# Designing a minibinder against a DUF1488 domain-containing protein

The target is a DUF1488 domain-containing protein from Stappiaceae.

Target sequence: MALNFPNQSRSFDPGRQSIRFTGYDGVFEISVFVQVDLLRRVTDKPMSDETLCLAAFDGMRKKVEGHVSKAYSRRRGATLILTADDIK

Starting binder: SAEDARFAAFFAARGIRQRPEASGAFAREQRAAGKTRREIKDFLRERLRDRLAEYPDDPEVRAVDVEALVDEIYRSLLKHAGLKDQN

Computed backbone of the complex, before any changes:
């Protein structure tokens, strides 16, 4: 099942320590939270501030979208939290 | 319309958000793939039931007429795509 990501916006959520963006399963919106720990594992840059987290996400967004689609097929719902454990 | 706005607010609160651009793109993709009205409605019903199952104790969720809501969503996605109903 392929998700679509026509909305290119994203934001930093300090309470969740995550990057938030949206995906769509047809007409059904999915709110995705990508934990900073996931980004930290795949980059050699410090993730100590919001600007660096957003830049790291922007650089790997397409790969993250692929992981989201895979995780969603197993954990359908309106909200998906993507952690480092979701990548191997 | 006021009814459309009420359904949009209800859906958004439960993660069932209809964006015109996403709805239109979805409808056009389904039509290009040769999906029938029944197949599209089956997809909507399955996903809608998944979302409603996240709120099992909500009285408004328990009162939802799933077929009526599927029909409403289906008509809305055709509207956003500028397509006529087929099949």
């Amino acid at each position: 099942m392929a998700l679509n990501f026509p909305n290119q916006s994203r934001s930093f959520d300090p309470g969740r320590q995550s990057i938030r963006f949206t995906g769509y399963d047809g007409v059904f919106e999915i709110s995705v939270f990508v934990q900073v720990d996931l980004l930290r594992r795949v980059t050699d840059k410090p993730m100590s501030d919001e600007t660096l987290c957003l830049a790291a996400f922007d650089g790997m967004r397409k790969k993250v979208e692929g992981h989201v689609s895979k995780a969603y097929s197993r954990r359908r719902g309106a909200t998906l939290i993507l952690t480092a454990d979701d990548i191997k | 319309s006021a009814e459309d706005a009420r359904f949009a607010a209800f859906f958004a609160a439960r993660g069932i958000r209809q964006r015109p651009e996403a709805s239109g793109a979805f409808a056009r993709e389904q039509r290009a793939a040769g999906k029938t009205r029944r197949e599209i409605k089956d997809f909507l019903r399955e996903r809608l039931r998944d979302r409603l199952a996240e709120y099992p104790d909500d009285p408004e969720v328990r009162a939802v007429d799933v077929e009526a809501l599927v029909d409403e969503i289906y008509r809305s996605l055709l509207k956003h795509a500028g397509l006529k109903d087929q099949n």

All structures and binding outcomes described here are computed predictions, not measurements.

## Binder helix 3 and the loop before helix 2

Q: In binder helix 3, R51 rests against target F28, G77 and A78 and hydrogen-bonds to the backbone of target E29. Where does R51N stand relative to the reference, the best design so far?

A: Behind the reference in predicted binding. No reliable complex emerges, perhaps because asparagine is too short to span arginine's contacts.

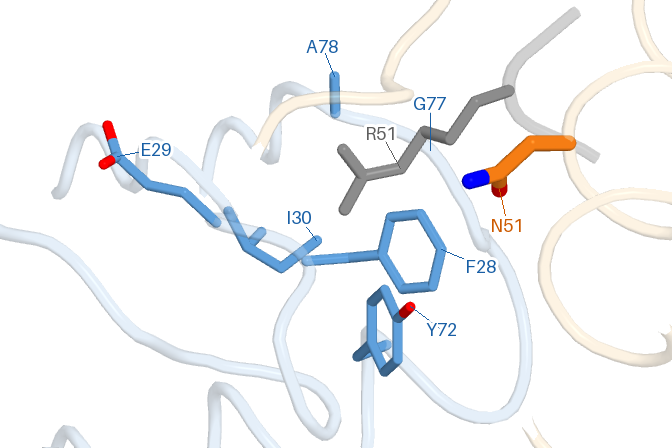
R51N near target F28, E29, G77 and A78, with the old side chain gray, the new one orange and target residues blue. Each close-up shows one of several predicted models, with close polar atoms joined by dashes; the discussion ignores those that don't recur across predictions.

Q: Binder A12, in helix 1, has no lasting target contact, while loop residue R19 lies against target Y24. Before I order A12R+R19N, does it hurt binding?

A: No, it is predicted to help, and becomes the reference. N19 still meets target Y24. Binder E21 and I73 pick up target P6 and V27 respectively, while F26 and F43 shed some contacts. The smaller residue at 19 may let the loop settle differently, but neither mutation is tested alone.

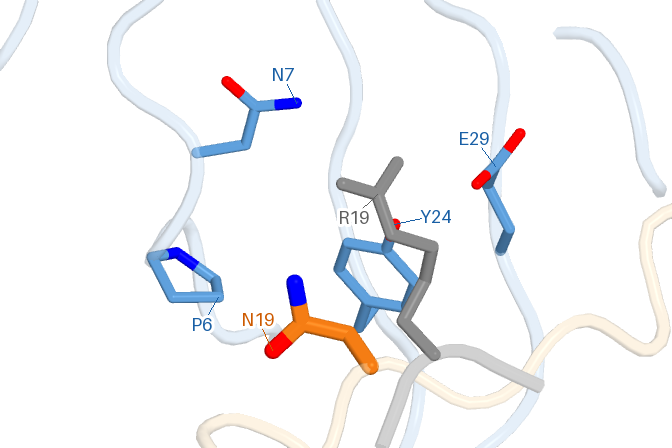
R19N beside target P6, Y24 and E29.

Q: Binder Q18 in the loop grazes target V27, and S23 in helix 2 grazes target G26 and V27. Does Q18Y+S23L strengthen, weaken or preserve binding?

A: Weakens it, by this computed estimate. The binder's placement becomes uncertain; the larger side chains may crowd the target loop around V27.

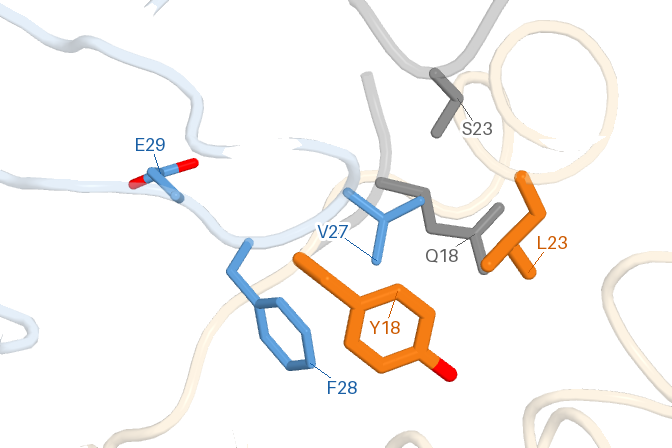
Q18Y+S23L near target V27, F28 and E29.

Q: Binder loop residue G15 shares a backbone hydrogen bond with target E29, and R51 touches target F28, E29, G77 and A78. Is binding lost with G15Y+R51V?

A: Yes, predicted binding declines sharply, with no convincing bound arrangement. Tyrosine may disfavor a backbone shape that glycine permits, or valine may lack the necessary reach.

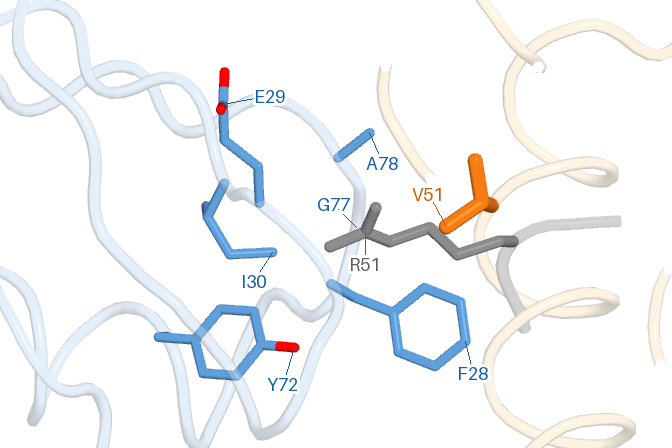
R51V near target F28, E29, G77 and A78.

Q: Would R51W alone, replacing the same arginine beside target F28, G77 and A78, bind better or worse than the reference?

A: Far worse, by prediction, and its contacts cannot be assigned. Since a large replacement also fares poorly, the site probably favors arginine's flexible shape or charged tip over mere bulk.

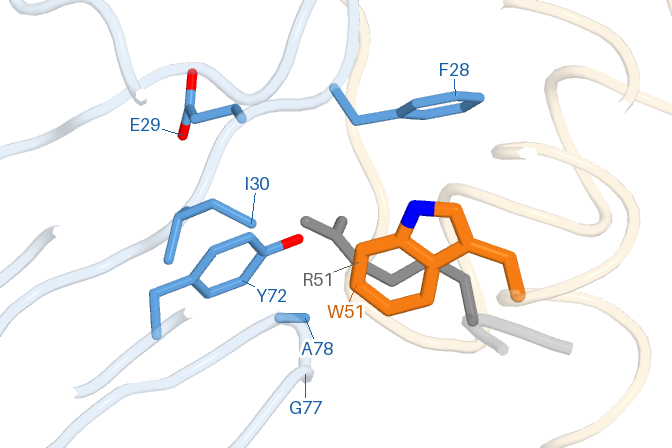
R51W near target F28, E29, G77 and A78.

## Around target R76, Y24 and V27

Q: E46, in binder helix 3, forms a salt bridge with target R76. How does E46D compare with the reference?

A: Level in predicted binding, so the reference stays. Aspartate keeps the salt bridge, suggesting that a shorter acid suffices to reach the flexible arginine.

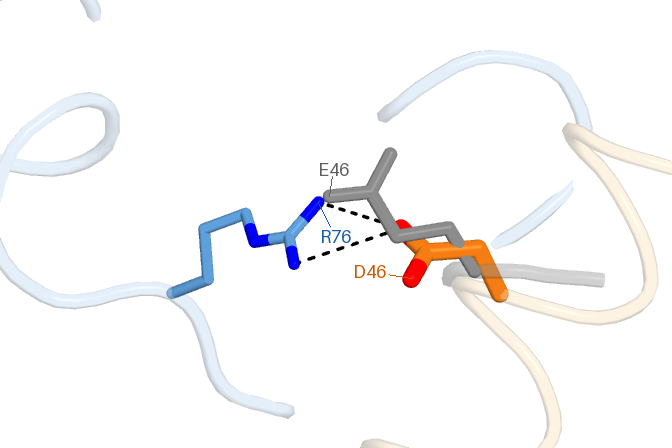
E46D beside target R76.

Q: Binder A22 (helix 2) touches target Y24, E46 pairs with target R76, Y55 (a loop) has no consistent partner, and I73 (helix 5) touches target V27. Before I order A22P+E46D+Y55H+I73V, does binding suffer?

A: No, predicted binding improves, and this variant becomes the reference. P22 and D46 keep their partners, H55 still has none, and V73 only skims target V27 and F28. Binder R17 gains a backbone hydrogen bond to target E29, and S23 and F26 settle against target V27, while E21 leaves target P6 and R51 leaves target F28. Proline may steady the start of helix 2, though only E46D has been tried alone, and it is neutral.

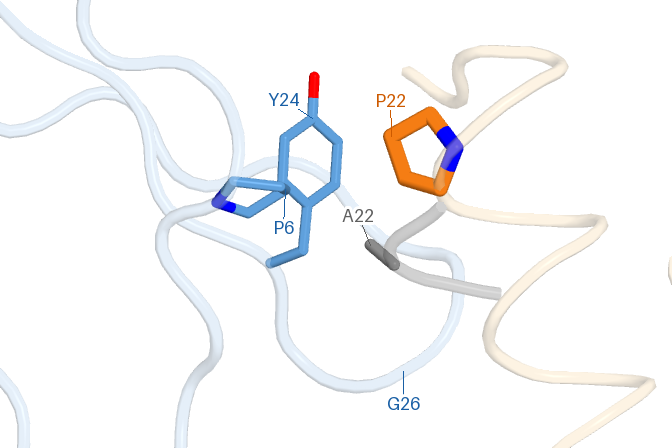
A22P near target P6, Y24 and G26.

Q: Along binder helix 3, D46 pairs with target R76, L48 touches target F28, and E54 meets target G77 and hydrogen-bonds to the target A78 backbone. L77, in helix 5, touches target V27. What is your estimate for D46L+L48V+E54F+L77F?

A: Much weaker predicted binding. V48 retains target F28, but L46 loses the salt bridge, F54 loses the hydrogen bond, and F77 only brushes target G26 and V27. Contacts shift elsewhere too, including a new salt bridge from binder R51 to target D25. The lost polar links may outweigh such gains.

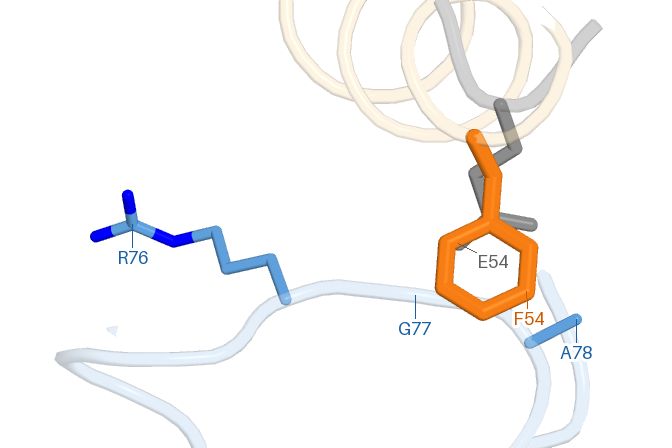
E54F beside target R76, G77 and A78.

Q: Binder L77 leans on target V27. Is binding lost with L77A?

A: No, a gain is predicted, and L77A joins the reference. Alanine hardly reaches target V27, while binder L44 shifts from target F28 onto V27. A smaller side chain may let this target loop sit more comfortably against helix 3.

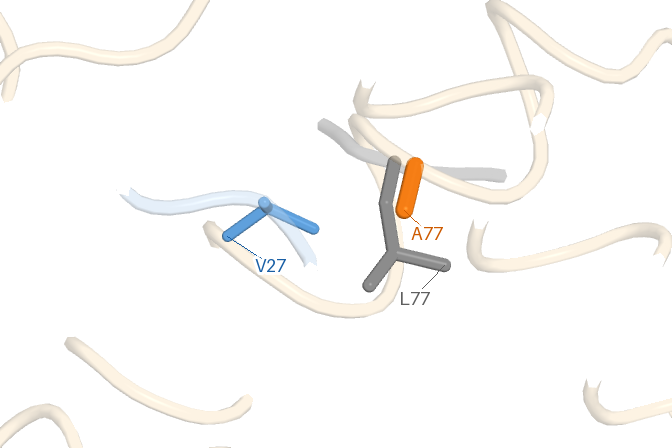
L77A beside target V27.

Q: Binder N19 now rests on target Y24 and hydrogen-bonds to target Y24 and E29. Would N19P bind better or worse?

A: Far worse than the reference, by prediction, with no dependable complex. Proline cannot donate hydrogen bonds and restricts the backbone, which may distort the loop.

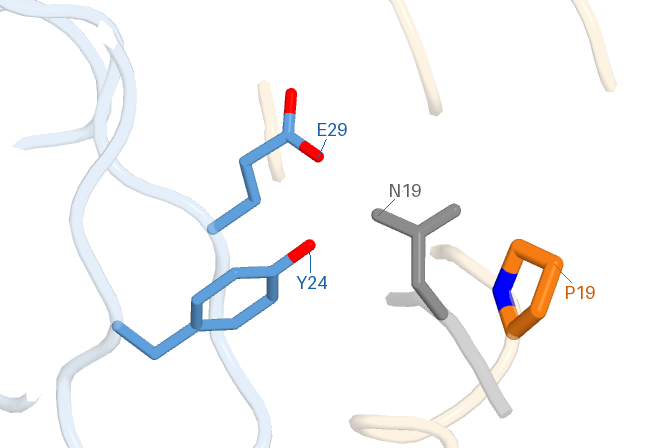
N19P beside target Y24 and E29.

Q: Binder Q30, in helix 2, brushes target M1, while E54 engages target G77 and the A78 backbone. Where does Q30H+E54Q stand?

A: Far behind the reference in predicted binding. H30 makes no stable contact, and Q54 merely grazes target R76. Binder L44 regains target F28 as Q18 loses it. Glutamate's charged group may hold the target backbone better than an amide does, although Q30H could contribute.

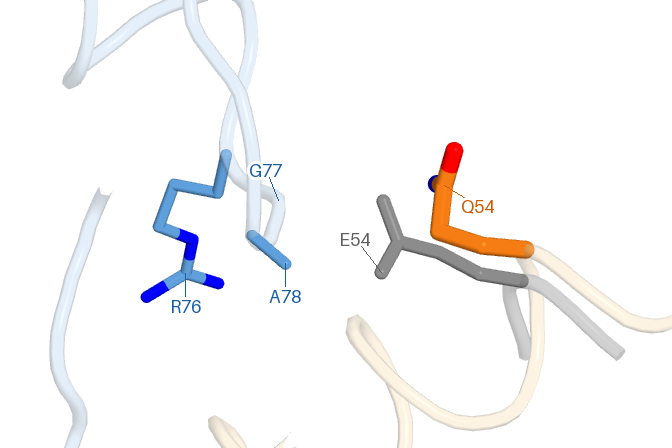
E54Q beside target R76, G77 and A78.

Q: Binder P22 sits against target Y24. Before P22I goes on the order sheet, does it hurt binding?

A: No, it is predicted to be essentially neutral, and is not carried forward. I22 reaches target P6 as well as Y24, but binder N19 loses its hydrogen bonds. The added nonpolar contact may offset that loss.

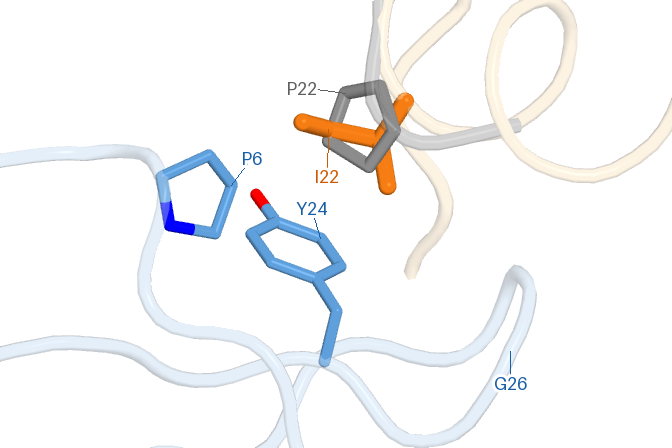
P22I near target P6, Y24 and G26.

## Binder helix 3 against target F28, G77 and A78

Q: Binder L48 contacts target F28, and R51 lies along target G77 and A78. Does L48I+R51L strengthen, weaken or preserve binding?

A: Weakens it greatly, by this computed estimate, leaving no trustworthy contacts. That fits the other R51 replacements, though isoleucine's branching near the backbone may also disturb helix 3.

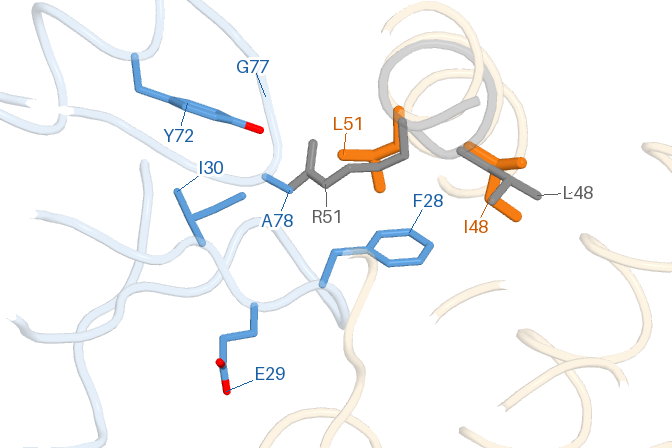
L48I+R51L near target F28, G77 and A78.

Q: Binder P22 meets target Y24, D46 pairs with target R76, and R51 and E54 engage target G77 and A78. Is binding lost with P22I+D46W+R51W+E54M?

A: Yes, predicted binding falls steeply, and the binder finds no clear position. R51W is very damaging alone in an earlier reference and could suffice here; removing both acids may add to the cost.

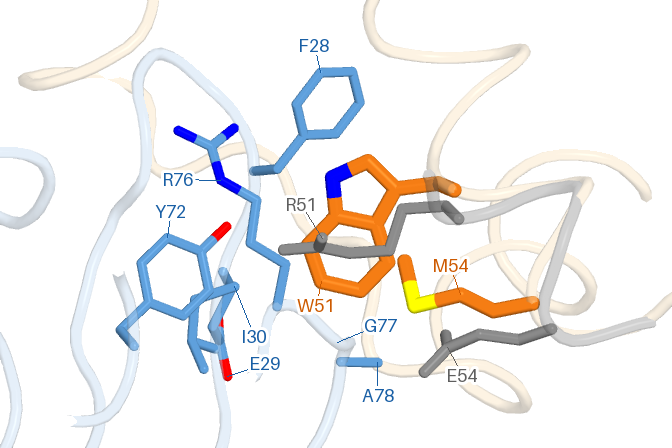
R51W+E54M near target F28, R76, G77 and A78.

## Target M1 and the stretch from Y24 to E29

Q: Binder Q18 lies against target V27 and F28, and N19 hydrogen-bonds to target Y24 and E29. Would Q18M+N19S bind better or worse?

A: Neither; predicted binding is about the same, and the reference stays. M18 keeps glutamine's contacts, and S19 still touches and hydrogen-bonds to target Y24. Methionine seems to fill a similar space, and the bond from position 19 to target E29 appears dispensable.

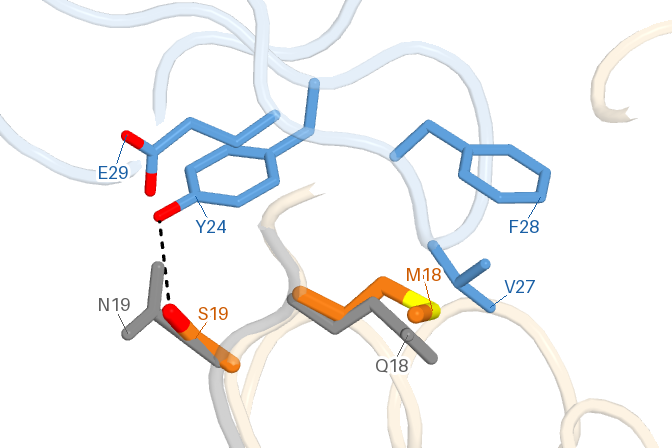
Q18M+N19S near target Y24, V27, F28 and E29.

Q: The binder's own E29, in helix 2, lightly touches target M1 and N4, while F43, in helix 3, presses on target M1 and G26. Where does E29R+F43L stand?

A: Far behind the reference, by prediction, with no reliable binding geometry. Leucine may not replace the aromatic ring's broad surface, but the charge reversal could also be responsible.

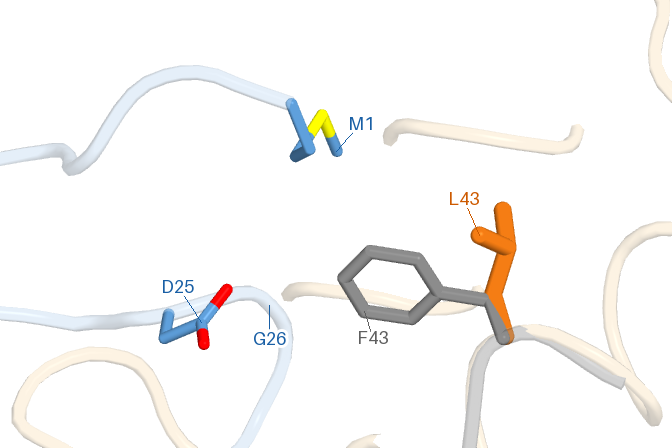
F43L near target M1, D25 and G26, with the variant laid onto the earlier design's pose.

Q: Binder loop residue R17 makes a salt bridge and a backbone hydrogen bond with target E29, near target R20. R47, in helix 3, forms a salt bridge with target D25 and touches target F28 and R76. Before I order R17H+R47D, does it hurt?

A: Yes, predicted binding suffers badly, and no credible complex forms. Aspartate would put a negative charge beside target D25, a plausible cause, although R17H is not tested separately.

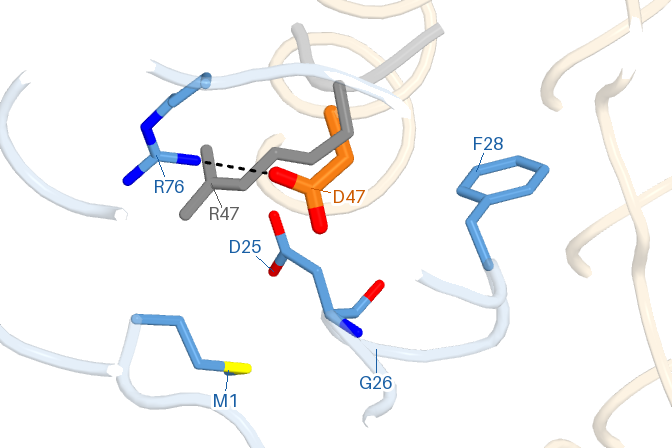
R47D near target D25, F28 and R76.

Q: Binder R17 pairs with target E29, N19 bonds to target Y24 and E29, Q30 skims target M1, and R51 meets target G77 and A78. What is your estimate for R17H+N19M+Q30M+R51F?

A: Binding is expected to weaken greatly. The complex is too uncertain for contacts to explain why, but every other variant lacking R51 also falls behind.

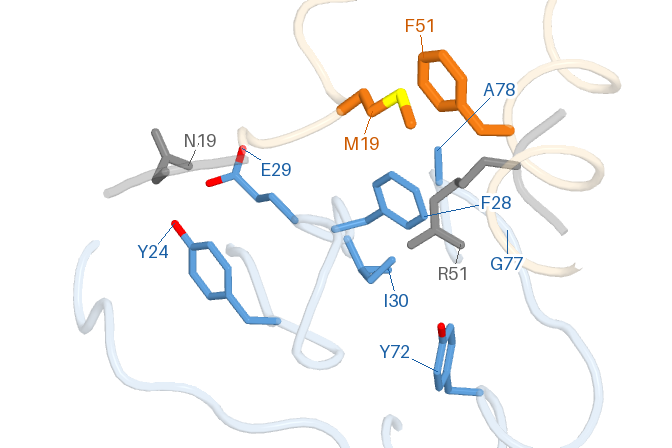
N19M+R51F near target Y24, E29, G77 and A78.

Q: Binder R17 holds target E29 through both side chain and backbone, and P22 touches target Y24. Is binding lost with R17K+P22I?

A: No, it is predicted to be preserved, and the reference is unchanged. K17 keeps the packing and backbone bond without the salt bridge, which therefore seems optional. I22 again adds target P6 as binder N19 loses its hydrogen bonds, and binder V73 gains contact with target F28.

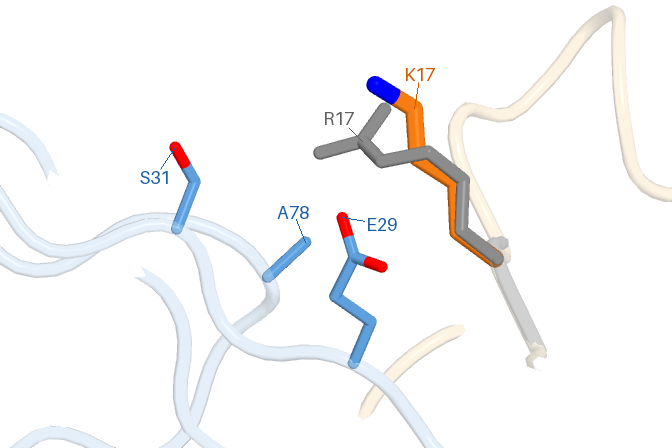
R17K near target E29, S31 and A78.

## The whole interface

The best design carries A12R+R19N+A22P+E46D+Y55H+I73V+L77A. It is predicted to bind far better than the start, with a confidently modelled interface.

Final binder: SAEDARFAAFFRARGIRQNPEPSGAFAREQRAAGKTRREIKDFLRDRLRDRLAEHPDDPEVRAVDVEALVDEVYRSALKHAGLKDQN

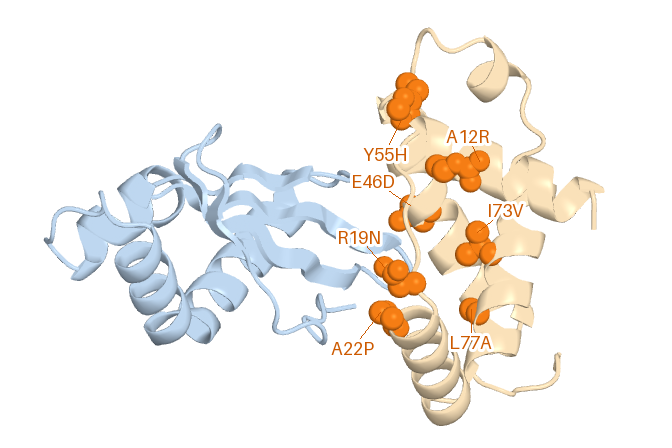
The final complex, with the target pale blue, the binder pale orange and side chains that differ from the start as orange spheres.

The predictions favor a binder whose helix 3 offers charged side chains to target D25 and the target loop from R76 to A78. Arginine at binder position 51 has the clearest support. Combined mutations also argue for R47 opposite target D25, either acid at 46 opposite target R76, and glutamate at 54 against the target backbone. Binder D50 also pairs with target R76 but is never varied.

Around target M1, G26, V27 and F28, the modelled surface is largely nonpolar, built from binder I16, F26, F43, L44 and L48, with alanine preferred to leucine at 77. Along target Y24 to E29, the predictions accept arginine or lysine at binder position 17, glutamine or methionine at 18, a small polar residue at 19, and proline or isoleucine at 22.

They disfavor replacing binder R51 or putting proline at 19. On the less direct evidence of combined mutations, they also disfavor added bulk at 18 and 23, a smaller residue at 43, an acid at 47 and loss of the acid at 54.